Researcher: The target is the biofilm growth-associated repressor, or possibly one domain of it: MVGQIMRAMQNDQIVETNVMDLMQMKSRVIDVADVLKTLSHPDRLFVLCQLVDGEQGAGQLQSNSNLSQSAFSQHLTVLKKAGLVDIRKESQHVYYSLKDERVVSLISQLHNLYCH

The starting design is an 81-residue minibinder: SAEFLWDFFAEVNNLSLEETEKAFSSLLEVLRFAARNSPPEEAKKYEEAVEALEAISRIWLAGKAKKEKKKKKKKKKKKKG

Predicted starting complex, target first:
Amino acid sequence: MVGQIMRAMQNDQIVETNVMDLMQMKSRVIDVADVLKTLSHPDRLFVLCQLVDGEQGAGQLQSNSNLSQSAFSQHLTVLKKAGLVDIRKESQHVYYSLKDERVVSLISQLHNLYCH
Amino acid sequence: SAEFLWDFFAEVNNLSLEETEKAFSSLLEVLRFAARNSPPEEAKKYEEAVEALEAISRIWLAGKAKKEKKKKKKKKKKKKG
């Protein structure tokens, strides 16, 4: 992916034909915008930071975040729709985790700077 | 859905600080080009992506720079004099 982006730039200038190849991936770029916008909210970012070291129960996440139940539920819905978290239901308990290693890597970079 | 972004971040994670900066700058320029060459409704989406990526790139580069500073400090502690 980085190589395709770098091919769009030659001698620090845009190469239009290579950019047009990348623009054929329009829908994926729009999804990127939605994910990036989701991460900009402090409360959502704090929830994600709590999950860097592993799965957490919904009650503990809400309590640690100092969020009302309705605000917490709304944020988690947004995070799930953005593909940032997974949900695991076990009996009457709900657990959240980061979606995959790619999300863990992203949040870990942000955690080292933002969440300290 | 967001595989393009995840592939980009996965590759960038393994790059040097300088290479990472160039990768973010190049992606930003591609998105800006797309915004300039799209109808207004689509252009707004690309402009929003630029703003978000600028914010993330700042954080990512700062974090990577801190890691490089820590490596240099450890190297200085091993070298006496």

How does it sit on the target?

Modeller: The binder has three helices, but the prediction cannot place it on the target with any certainty. All the structures and outcomes here are computed, with each replacement judged by how a prediction model rates the interface, and nothing is measured.

Researcher: The first round is Leu27Phe, in the binder's second helix. What does it do?

Modeller: Leu27 has no reliable partner to begin with. The ranking stays about level, so the starting design remains the best design so far. Phe27 does meet the target's Ile5, but that hydrophobic contact seems insufficient here.

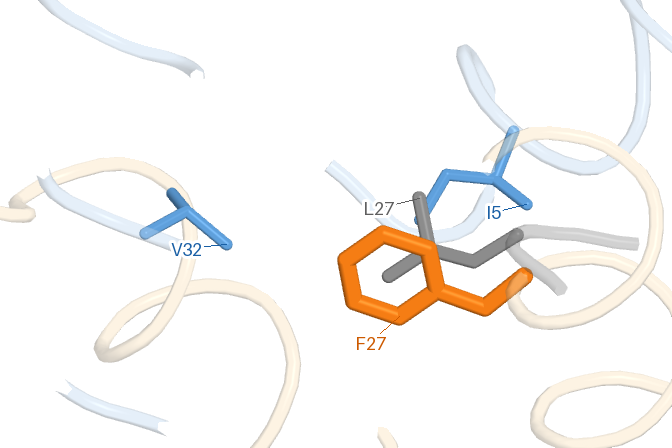
Leu27Phe near the target's Ile5 and Val32, with the old side chain gray, the new one orange and target residues blue. Each close-up shows one of several predicted models, with close polar atoms joined by dashes; only those that persist from model to model count as bonds in the text.

Researcher: What about Ser1Tyr, at the binder's tip, with Glu48Tyr in the third helix?

Modeller: Neither original residue has a definite contact. The pair ranks worse and is dropped. The binder is still unplaced, so contacts cannot explain the loss.

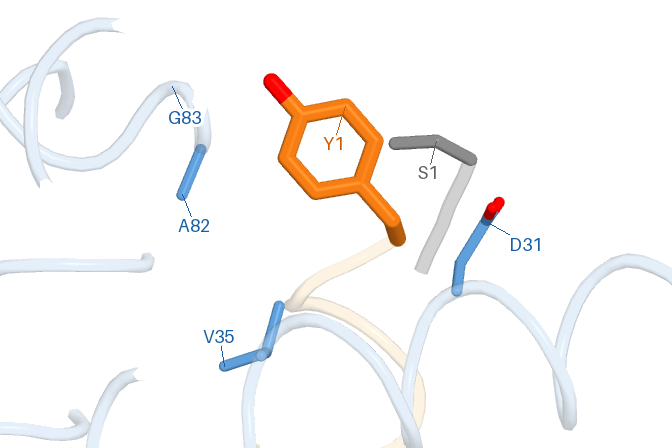
Ser1Tyr with the target's Asp31, Val35, Ala82 and Gly83.

Researcher: And Phe8Ile and Glu11Ile in the first helix, plus Ile59Trp in the third?

Modeller: None of the three starts with a known partner. Predicted affinity is lower, and they are discarded. Adding hydrophobic surface in this way does not settle the pose.

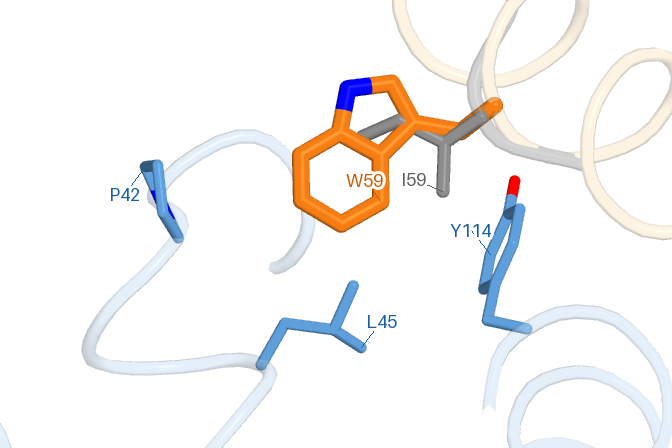
Ile59Trp with the target's Pro42, Leu45 and Tyr114, the old binder laid onto the new pose.

Researcher: How do Ala2Gly near the tip, Ala34Asp in the second helix and Lys66Glu in the third fare?

Modeller: Their original contacts are unresolved. The variant comes out behind in the prediction and is set aside. It makes the binder more negative, but without a dependable pose I cannot blame charge.

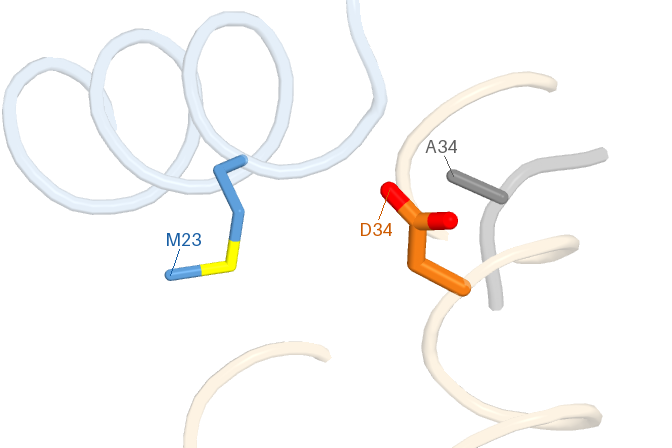
Ala34Asp with the target's Met23.

Researcher: Next come Phe8Leu and Glu48Lys.

Modeller: Again, neither old side chain has an assigned partner. This is a predicted loss, so neither stays. One replacement removes a ring and the other reverses a charge, and the uncertain placement leaves the cause open.

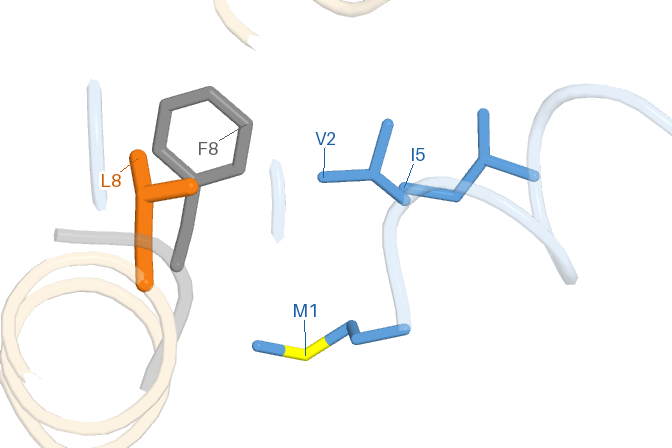
Phe8Leu with the target's Met1, Val2 and Ile5.

Researcher: What happens with Ala52Lys and Leu53Ile, neighbors in the third helix?

Modeller: I cannot say what either touches beforehand. The design is predicted to bind more weakly and is rejected, with no clear interface emerging. Isoleucine suits helices less well than leucine, which might contribute.

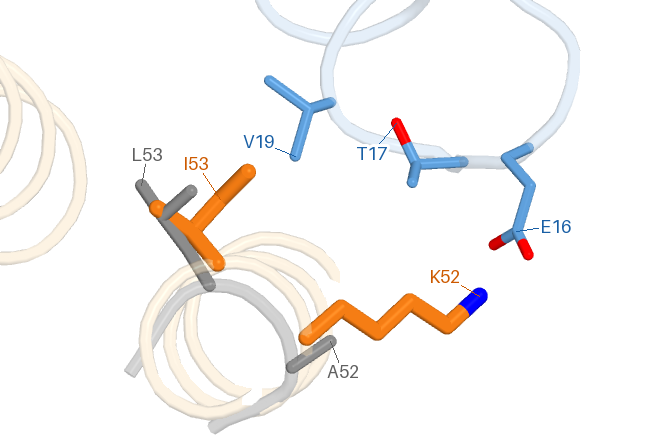
Ala52Lys and Leu53Ile with the target's Glu16, Thr17 and Val19, the old binder laid onto the new pose.

Researcher: And Phe4Leu and Glu11Met in the first helix, with Val30Asp in the second?

Modeller: All three lack established contacts. The combination ranks worse and is left behind. Aspartate is costly to bury where valine would be comfortable, but the pose stays too vague to single it out.

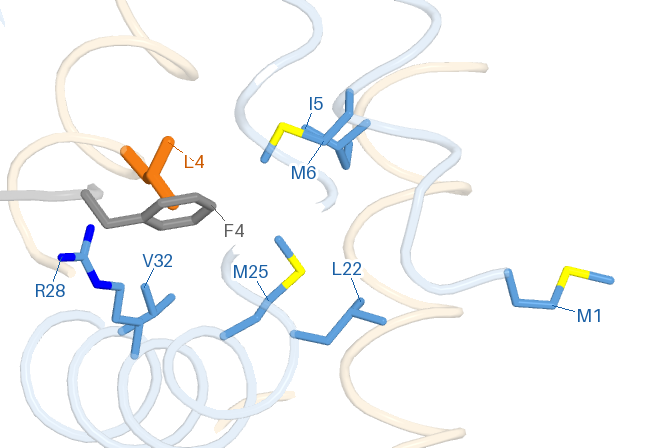
Phe4Leu with target residues including Met1, Ile5, Arg28 and Val32.

Researcher: How about Tyr46Trp and Ile56Met, both in the third helix?

Modeller: Neither old residue has a trustworthy position against the target. Predicted affinity is lower, so the starting design stands. The larger ring and more flexible chain yield no firm contacts that would explain why.

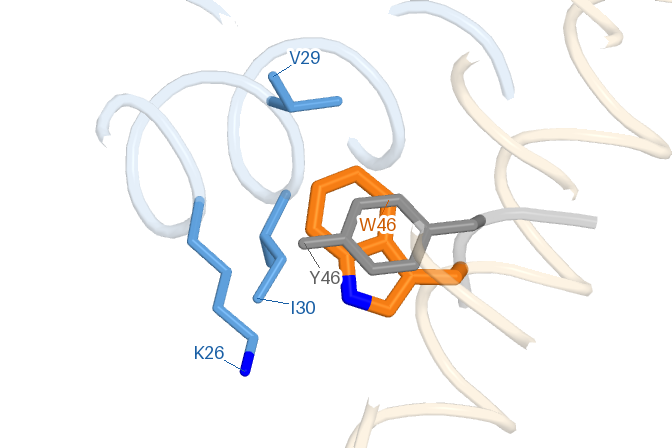
Tyr46Trp with the target's Lys26, Val29 and Ile30.

Researcher: Suppose Ile59Trp is paired with Ala62Val, one helical turn along?

Modeller: Both sites start without identifiable partners. The prediction is essentially unchanged, and the pair is not kept. Despite the extra bulk, the binder's placement remains uncertain.

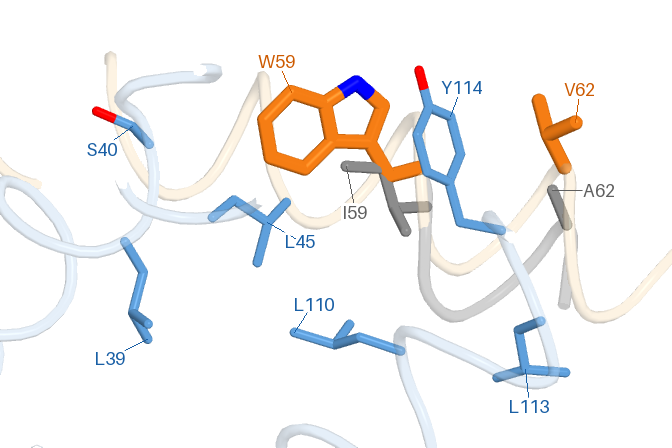
Ile59Trp and Ala62Val with target residues including Leu45, Leu110, Leu113 and Tyr114.

Researcher: What does Ala55Phe do, in the same helix?

Modeller: Ala55 has no dependable contact either. The replacement gives a predicted gain and becomes the best design so far. Phe55 rests against the target's Tyr114, and the binder now has a defined pose. The ring probably supplies an anchor that alanine's methyl group is too short to provide. As the only change, it can take the credit.

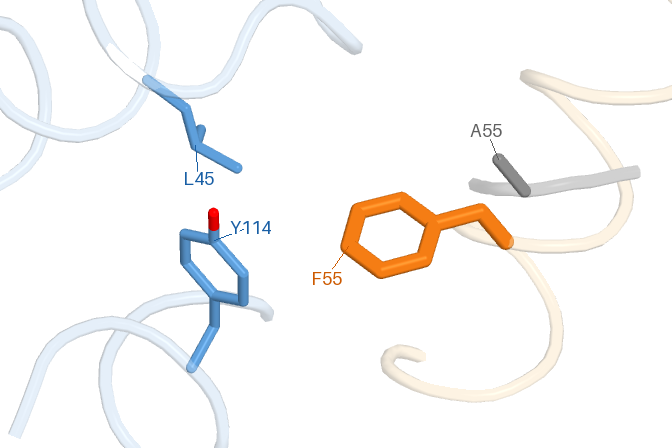
Ala55Phe with the target's Leu45 and Tyr114.

Researcher: Building on that, what about Glu42Asp, early in the third helix?

Modeller: Glu42 makes no consistent contact with the target. The variant ranks about the same, so glutamate stays. Asp42 and the binder's Tyr46 reach the target's Ile30, and the binder's Phe4 meets the target's Val29. Shortening the acid while keeping its charge apparently matters little, despite those additions.

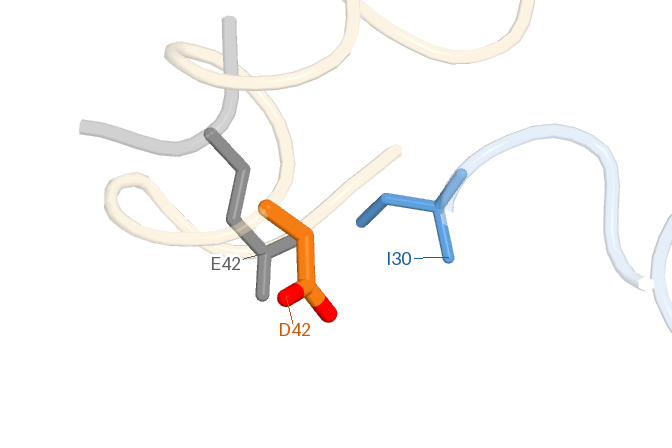
Glu42Asp with the target's Ile30.

Researcher: And Tyr46His with Trp60Arg, toward opposite ends of that helix?

Modeller: Tyr46 lies against the target's Val29, and Trp60 against its Leu106 and Gln109. The predicted loss is large, and both replacements are rejected. The binder no longer has a settled position. Putting more polar side chains against hydrophobic patches is the likely cause, especially a charged arginine beside leucine, though their shares cannot be separated.

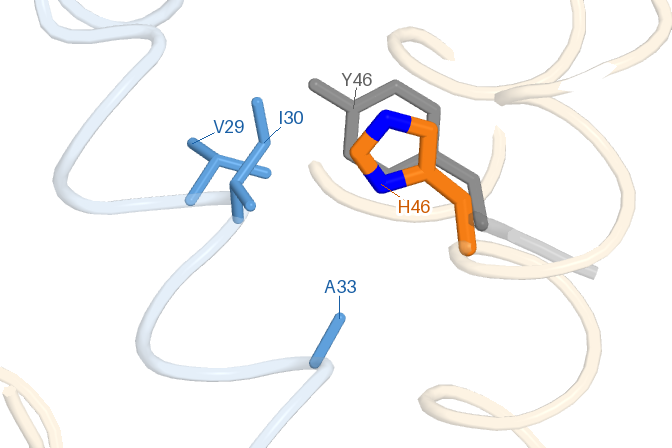
Tyr46His with the target's Val29, Ile30 and Ala33.

Researcher: What if Phe4Leu and Leu27Phe are combined?

Modeller: Phe4 touches the target's Met1, Ile5, Arg28 and Val32, while Leu27 touches its Ile5. The pair comes out ahead in the prediction and is carried forward. Leu4 keeps the target's Met1 and Arg28, and Phe27 spans its Ile5 and Val32. The binder's Ala2 also reaches that Val32, and its Glu48 meets the target's Lys37.

Shrinking one side chain may make room for the other to cover the same hydrophobic patch. Neither replacement brought a predicted gain in its earlier setting, so the benefit may depend on their pairing or on Phe55.

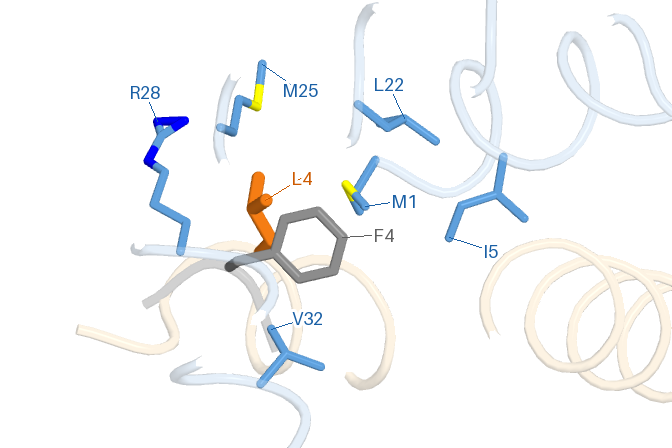
Phe4Leu with target residues including Met1, Ile5, Arg28 and Val32.

Researcher: How does Asn13Lys, in the first helix, do alongside Tyr46Leu?

Modeller: Asn13 hydrogen-bonds to the target's Gln109, and Tyr46 contacts its Val29 and Ala33. Predicted affinity is higher, making this the best design so far. Lys13 hydrogen-bonds to the target's Ser105 instead, Leu46 sits against its Val29 and Ile30, and the binder's Trp60 adds the target's Leu110. Meanwhile, the binder's second helix loses contacts with the target's Glu16, Val19 and Met23.

Leucine may fit that aliphatic patch better than any of the rings tried there, though the longer reach of lysine could equally be responsible.

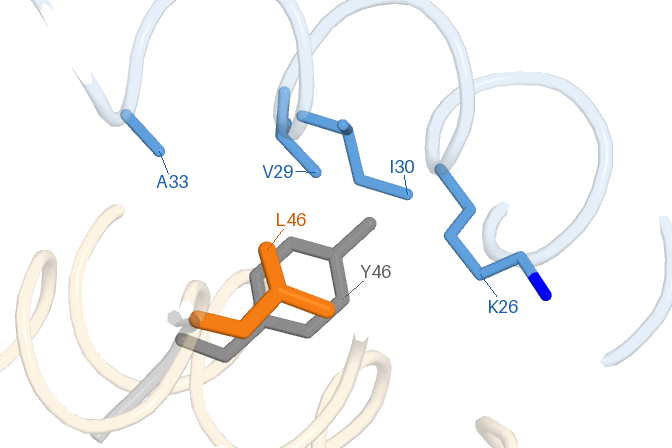
Tyr46Leu with the target's Lys26, Val29, Ile30 and Ala33.

Researcher: What about Glu3Trp in the first helix and Phe33Tyr in the second?

Modeller: Glu3 forms a salt bridge with the target's Arg102, and Phe33 has no steady partner. The ranking hardly moves, and neither is adopted. Trp3 lies against the target's Met1, Met25 and Arg28. Tyr33 touches its Ile14, Glu16 and Val19, hydrogen-bonding to the glutamate. Other contacts appear too, but the salt bridge goes, and the binder's Leu46 leaves the target's Ile30. The gains and losses plausibly cancel.

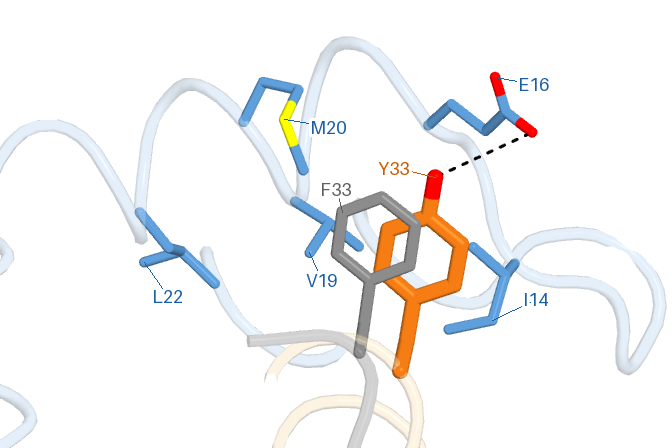
Phe33Tyr with target residues including Ile14, Glu16 and Val19.

Researcher: And Ala49Gly, Ala52Gly and Ile59Leu, all along the third helix?

Modeller: Ala49 touches the target's Ala33, Ala52 its Leu36, and Ile59 its Leu110 and Tyr114. This design is predicted to bind more tightly, and all three are kept. Gly49 only grazes the target's Ala33 and Leu36, and Gly52 its Leu36 and Ser40, while Leu59 retains its Tyr114. The binder's Glu48 picks up the target's Lys37 again, and its Lys45 loses a salt bridge to the target's Asp34.

These contacts do not readily explain the gain. Glycine usually destabilizes helices, but removing two methyl groups might let this one sit closer.

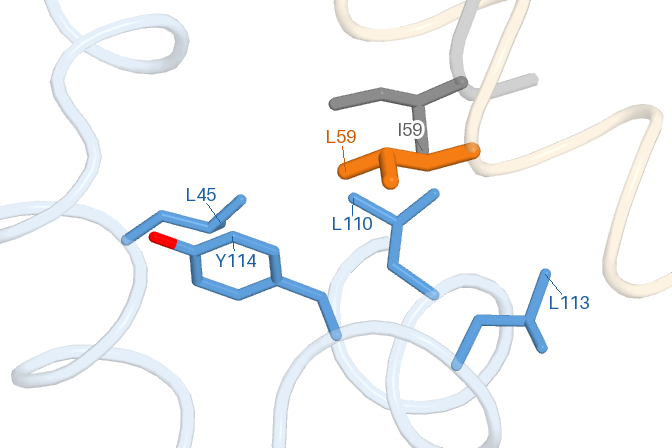
Ile59Leu with the target's Leu45, Leu110, Leu113 and Tyr114.

Researcher: Which design is best overall?

Modeller: That last one, which ranks far better than the start and has a confidently predicted interface. It carries Phe4Leu, Asn13Lys, Leu27Phe, Tyr46Leu, Ala49Gly, Ala52Gly, Ala55Phe and Ile59Leu.

Its sequence is: SAELLWDFFAEVKNLSLEETEKAFSSFLEVLRFAARNSPPEEAKKLEEGVEGLEFISRLWLAGKAKKEKKKKKKKKKKKKG

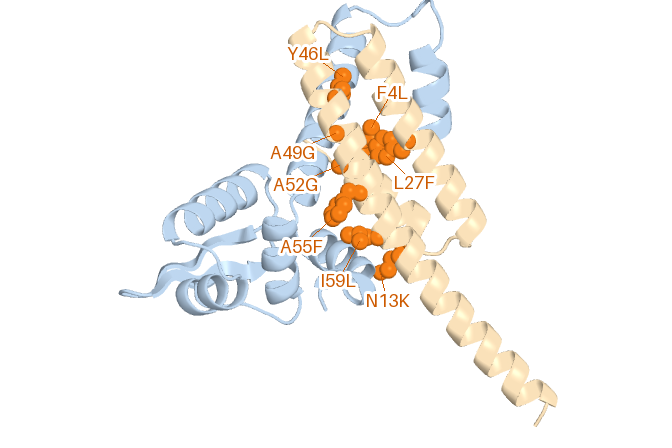
The whole final complex, with the target pale blue, the binder pale orange and side chains that differ from the start as orange spheres.

Researcher: So what does this target want from a binder?

Modeller: The predictions favor hydrophobic coverage of its helices. The clearest case is an aromatic ring at binder position 55, against the target's Leu45 and Tyr114. Nearby, the binder's Leu59 shares that tyrosine, and its Trp60 covers the target's Leu106, Gln109 and Leu110. The binder's Trp6 and Phe9 also meet that Leu106, though neither is varied here.

Elsewhere, the favored combination has leucine at binder position 4 and phenylalanine at 27, around the target's Met1, Val2, Ile5 and Val32. It also has leucine at 46, against the target's Val29 and Ile30, and minimal side chains at 49 and 52. These all arrive in groups, so their individual value is uncertain.

Polar partners complete the modelled interface. The binder's Glu3, Glu42 and Glu48 form salt bridges with the target's Arg102, Lys26 and Lys37 respectively, and its Lys13 hydrogen-bonds to the target's Ser105.

Above all, the predictions argue against making binder positions 46 and 60 more polar together. They also disfavor the combinations that replace its Phe8 or Glu48, and they do not reward extra contacts when existing ones are given up to make them.